The target is peptidylprolyl isomerase: MSLQIEVTQKGNGDREAKAGDNVSVHYRGALASNGEKFDASHDRSKPLAFKLGAGQAIQGWDQGISGMVVGEKRKLTIPPSLGYGNQKVGPIPAGSILGTNQTVIPV

The starting nanobody, numbered straight along its chain, is: QVQLVEYGGGSVQAGGYLRLSCVASGSVFRILLMGWYRQAPGKERELVASILTSGITDYADSVKGRFTISRDNAKNTVYLQMNSLKPEDTAVYYCAATYFLRVDEQYWGQGTQVTVSS

Folding the sequences together gives this model.
Amino acid sequence: MSLQIEVTQKGNGDREAKAGDNVSVHYRGALASNGEKFDASHDRSKPLAFKLGAGQAIQGWDQGISGMVVGEKRKLTIPPSLGYGNQKVGPIPAGSILGTNQTVIPV
Amino acid sequence: QVQLVEYGGGSVQAGGYLRLSCVASGSVFRILLMGWYRQAPGKERELVASILTSGITDYADSVKGRFTISRDNAKNTVYLQMNSLKPEDTAVYYCAATYFLRVDEQYWGQGTQVTVSS
Repeated sequence: MSLQIEVTQKGNGDREAKAGDNVSVHYRGALASNGEKFDASHDRSKPLAFKLGAGQAIQGWDQGISGMVVGEKRKLTIPPSLGYGNQKVGPIPAGSILGTNQTVIPV
Repeated sequence: QVQLVEYGGGSVQAGGYLRLSCVASGSVFRILLMGWYRQAPGKERELVASILTSGITDYADSVKGRFTISRDNAKNTVYLQMNSLKPEDTAVYYCAATYFLRVDEQYWGQGTQVTVSS
């Protein structure tokens, strides 16, 4: 399967996130197989910041967050090849399909 | 980068208990997974327990029901409560952390000795 992108809420303004931008996101990540949450910005008490397109995030995020405007919400369904691959990450099984919901917030 | 410092190691008789803690500092907001590994002399390092920021845990079969991992995200601290200790639990216990964004990068503490005498 390929990366699936669903825009679930329109954002504000016209400026789209692009490679090289520093982005800040609120997000929730869960396993597609059973809906179990593996991470969320709420559990860390602040948004996650990273440089888009720079390999600082999993590939599914570099691809799936590109083009987002502030306040936009997207649901991403991320195949293993664009996520954690065939690598077990603690309780996250090898070959997991990841479901993430995120919104870009002002930097 | 992340620095990890383990606390709580020591010597105890079989059947006893110890509580380990590991405090993370530095770029801690990127940590997804924290956990404990152990290595006995002449043996390979093995996973003991790990915990995601969400609180979901994973345990080695050899410690299930005896050890409990927990995590305080506000303090960037992971704990390992070790009950019903056995001589085969004797090892150096290492704290480890894995970043959300680069799960192929792991950070390690210096280790703390746990010795269980019969």

All structures and binding effects here come from computer predictions rather than measurements.

The first candidate is S54R, in CDR2, where the binder's serine rests against target K37 and F38 and hydrogen-bonds to their backbone. Is it a worse binder than the starting design?

Result: Yes, it is predicted to bind worse. Arginine gains a salt bridge to target D43 but gives up the backbone bonds, and binder T53 loses its bond to target D39. The new charge pair probably cannot repay those losses, so the starting design remains the current lead.

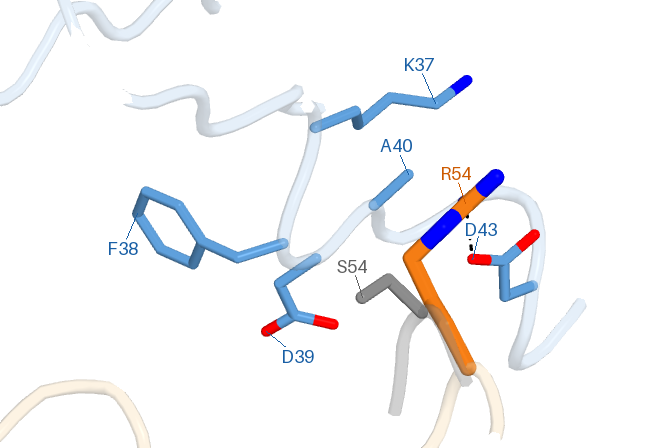
S54R, with the old side chain gray, the new one orange, and target K37, F38, D39 and D43 blue. Here and below, any dashes link polar atoms that lie close in one sampled model; the text follows the consensus of the predictions, so the two can differ.

In CDR1, binder F29 touches target K46 and makes a backbone hydrogen bond to R44; in CDR2, I56 lies against target E36 and P91. Is binding preserved with F29D and I56N together?

Result: Predicted binding is preserved and improved, making this the current lead. D29 adds a salt bridge to target K46, while N56 hydrogen-bonds to target E36 and the K37 backbone. Either swap could account for the gain.

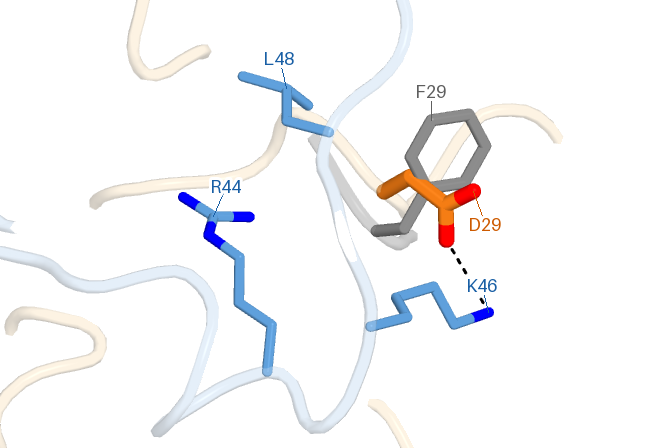
F29D beside target R44, K46 and L48.

Binder R30, in CDR1, only grazes target R44, L48, A49, F50 and Q56. Does R30F favour or disfavour binding?

Result: It favours binding in the prediction and is carried forward. The ring settles against target L48, F50 and Q56, a largely nonpolar patch that likely suits phenylalanine better than a charged side chain.

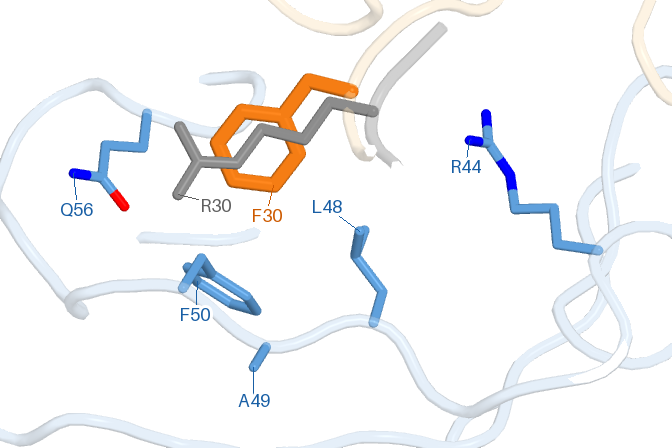
R30F with target L48, F50 and Q56.

Binder L32, in CDR1, contacts target D39 and Y84, while L101, in CDR3, meets target G55, Q56 and A57. How does a candidate with L32E and L101Y compare with the current lead?

Result: Its predicted affinity falls far short, and no reliable bound arrangement emerges. Glutamate might repel target D39, or tyrosine might crowd the target loop, but their effects cannot be separated.

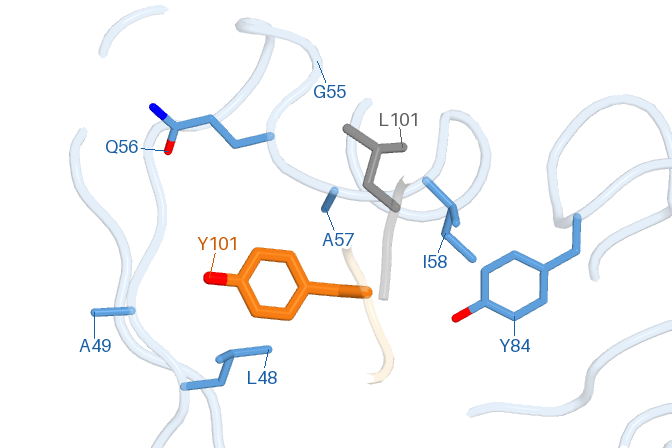
L101Y near target G55, Q56 and A57.

Now pair L32M, at that same contact with target D39 and Y84, with T53E, whose CDR2 threonine hydrogen-bonds to target D39 and touches R44. Would you keep this candidate or drop it?

Result: Either way; computed binding hardly shifts, and the current lead stays. Methionine lies against target F38 and D39, while glutamate brings negative charge close to target D39 and D43. Elsewhere, added packing may offset lost hydrogen bonds.

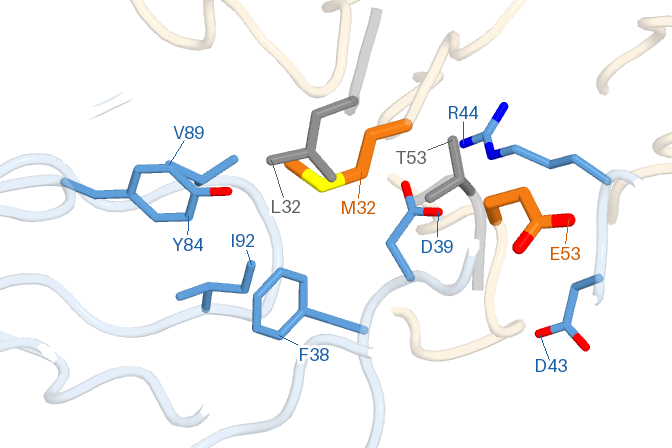
L32M and T53E among target F38, D39, D43, R44 and Y84.

L101A trims the CDR3 leucine that leans on target G55, Q56 and A57. Does that make a worse binder?

Result: No, it is predicted to bind better and becomes the current lead. Alanine still reaches target Q56 and A57 but adds no contact to explain the gain. Perhaps a small side chain fits this loop with less strain.

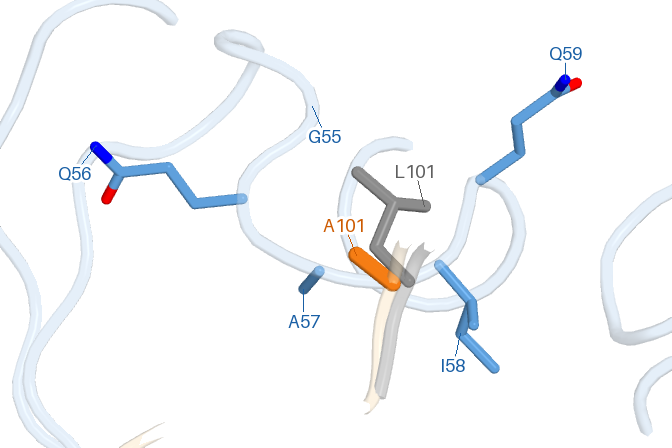
L101A alongside target G55, Q56 and A57.

L32N puts a polar amide where the binder's leucine meets target D39 and Y84. Is binding preserved?

Result: No, predicted binding is greatly reduced. Asparagine only skims target F38, D39, R44 and Y84. Since the methionine candidate holds up, this position seems to need nonpolar bulk.

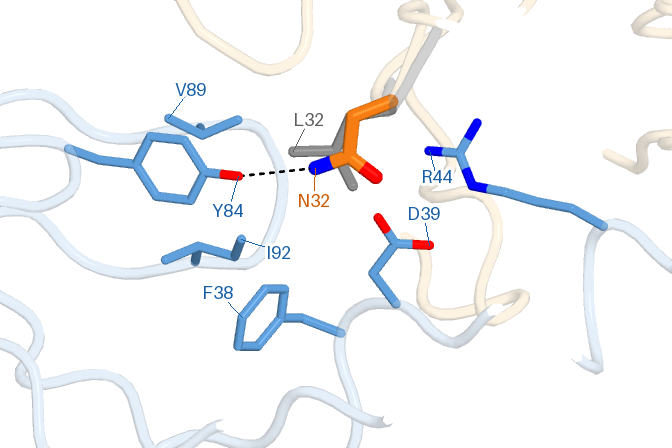
L32N with target F38, D39, R44 and Y84.

Binder S50, in CDR2, scarcely reaches target G90 and P91. Does the larger side chain of S50Y help or hinder binding?

Result: It strongly hinders modelled binding, leaving no trustworthy placement of the nanobody. There may simply be too little room here for a ring.

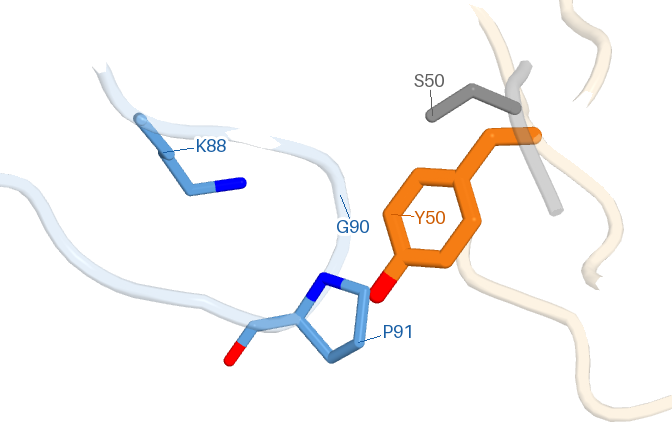
S50Y near target K88, G90 and P91.

S50N changes that same serine near target G90 and P91, and T53K replaces the threonine that now hydrogen-bonds to target D39 and the F38 backbone. How does this pair measure up to the current lead?

Result: It falls far behind in predicted affinity, and the complex is too uncertain to read. Lysine might seem a natural partner for target D39, but its length could disrupt threonine's close fit. Either swap may be responsible.

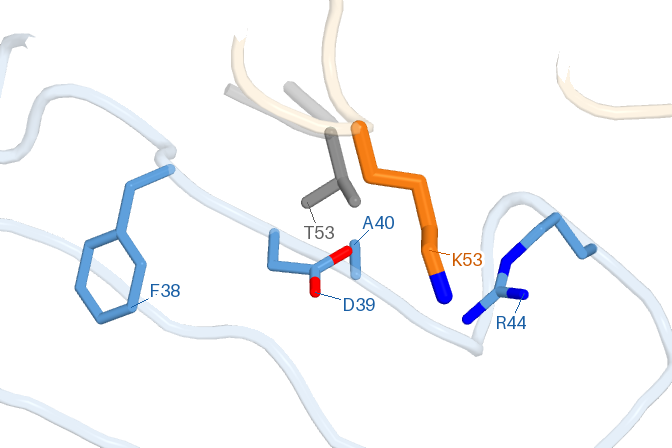
T53K beside target F38, D39 and R44.

Binder V28, in CDR1, brushes target R44, and binder A101 sits against target Q56 and A57. Would you keep V28T with A101S, which adds a hydroxyl at each site?

Result: Either choice would do; expected binding is about the same, so the current lead stands. T28 remains peripheral, and S101 adds a hydrogen bond to the target Q56 backbone, which may only repay the cost of shedding water.

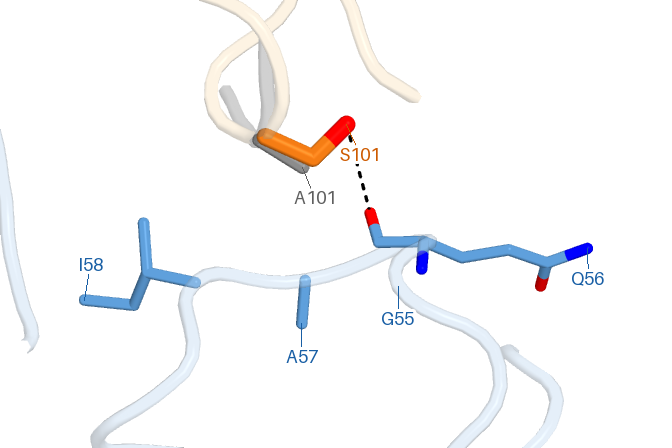
A101S next to target Q56 and A57.

Binder L52, in CDR2, nestles among target F38, P91 and I92. Is the nanobody a worse binder after L52R?

Result: Yes, it is predicted to bind far worse, with no dependable docked structure. Those neighbours are all nonpolar, so burying a long, charged side chain among them is probably costly.

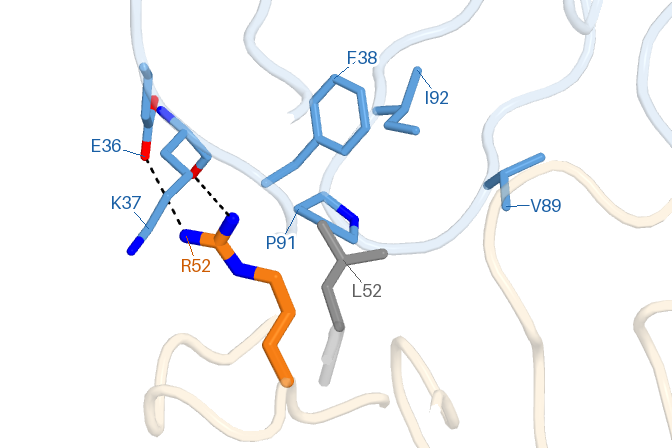
L52R among target F38, P91 and I92.

In CDR3, F100 contacts target A57, I58 and W61 and makes a backbone hydrogen bond to Y84. Does binding hold up with F100Y?

Result: No, computed binding is reduced. Tyrosine hydrogen-bonds to target Y27, D39 and R44 but leaves phenylalanine's contacts behind, including the backbone bond. The hydroxyl appears to draw the ring away from a more useful position.

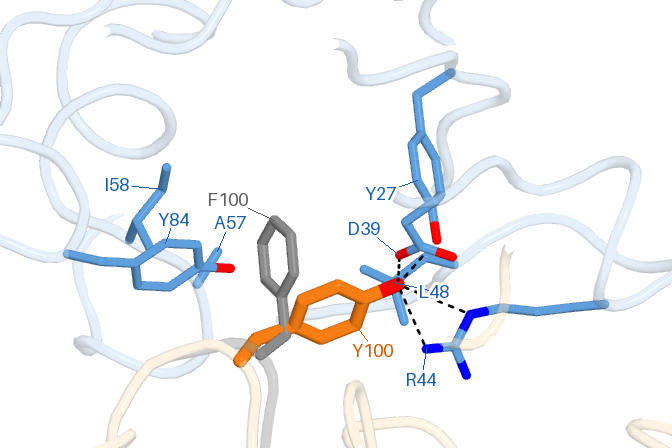
F100Y with target Y27, D39, R44, A57 and Y84.

Binder L33, in CDR1, covers target V89 and G90. Does shortening it with L33V work for or against binding?

Result: It works against predicted binding. Valine touches the same residues, but binder D58 loses its packing against target G90, as does binder V103 against target Q87. Leucine may help to seat these neighbours.

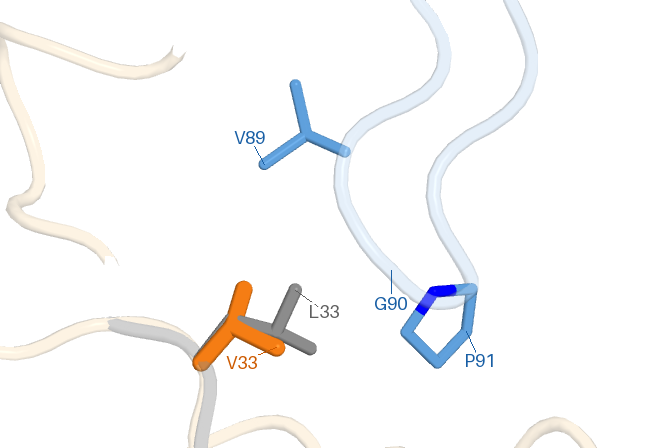
L33V beside target V89, G90 and P91.

Binder S50 makes only faint contact with target G90 and P91, as does CDR3's D104 with target Q87. How do S50D and D104Q together compare with the current lead?

Result: The candidate matches it closely in predicted affinity and is not adopted. Both new side chains stay at the margins. That aspartate is tolerated here fits the idea that tyrosine's problem is size.

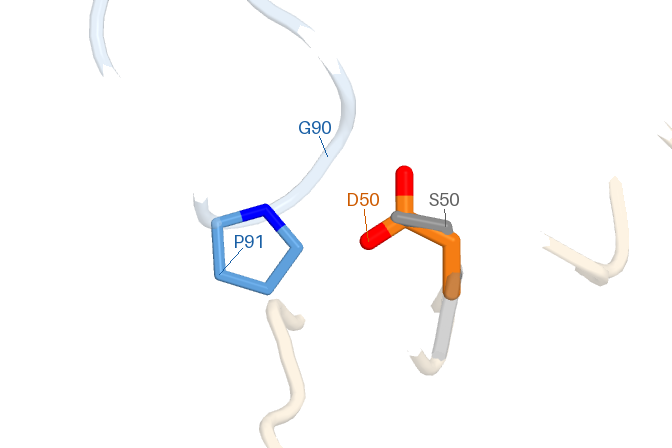
S50D near target G90 and P91.

Binder T53 bonds to target D39 and the F38 backbone, while V103, in CDR3, touches target Y84, Q87 and V89 and makes a backbone hydrogen bond to Q87. Would you keep or drop T53S with V103L?

Result: Drop it; modelled binding suffers badly. Serine retains the bond to target D39 but not F38, and leucine loses both the target Y84 contact and the Q87 hydrogen bond. Both swaps remove a branch next to the backbone, so exact shape may matter at either site.

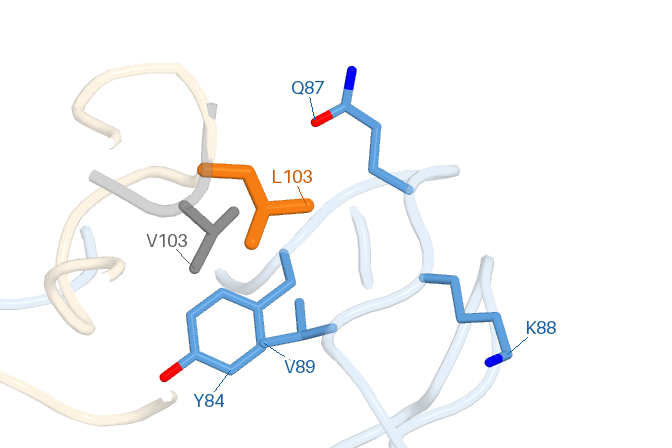
V103L with target Y84, Q87 and V89.

Binder N56 touches target P91 and bonds to the K37 backbone; binder F100 rests on target A57, I58 and W61, with its backbone bond to Y84. Do N56L and F100L make a worse binder?

Result: No, the candidate is predicted to bind better, and both swaps stay. L56 lies against target E36 and P91, while L100 keeps target A57 and the Y84 bond that tyrosine loses. The contacts do not explain the gain, and neither swap can be credited alone.

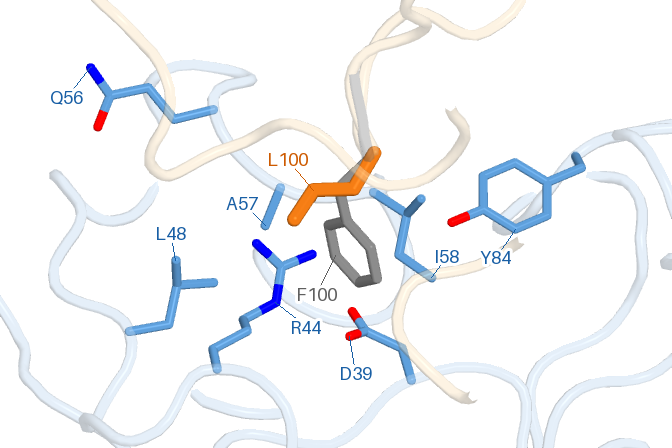
F100L among target A57, I58 and Y84.

That candidate is the best overall, with far better predicted binding than the start, from which it differs by F29D, R30F, I56L, F100L and L101A: QVQLVEYGGGSVQAGGYLRLSCVASGSVDFILLMGWYRQAPGKERELVASILTSGLTDYADSVKGRFTISRDNAKNTVYLQMNSLKPEDTAVYYCAATYLARVDEQYWGQGTQVTVSS

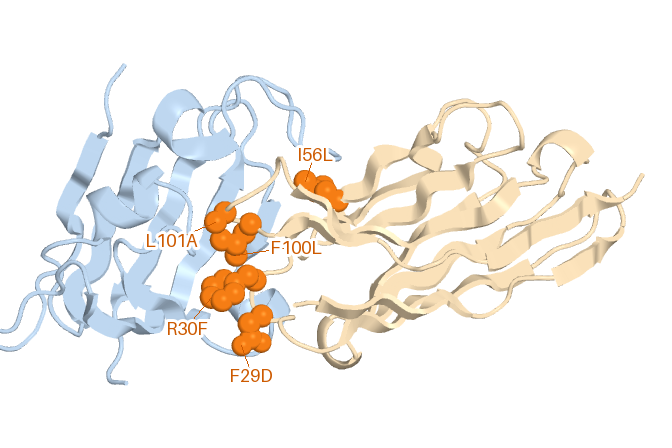
The final complex, with the target pale blue, the binder pale orange and the changed side chains as orange spheres.

So what does this target want from a binder? The predictions favour nonpolar side chains at its packing sites: binder F30 on target L48 and F50, binder L32 on target D39 and Y84, binder L33 on target V89 and G90, and binder L52 among target F38, P91 and I92. Beside these, they favour the binder's short, polar T53 and S54 for hydrogen bonds to the target's K37 to D39 stretch, and a small residue at binder position 101. Binder D29, L56, L100 and V103 also belong to the preferred combination, though their support comes from paired swaps.

In the binder, the predictions argue against arginine at 52 or 54, tyrosine at 50 or 100, asparagine at 32 and valine at 33. They also suggest caution with any new salt bridge or hydrogen bond that comes at the cost of existing backbone bonds and close packing.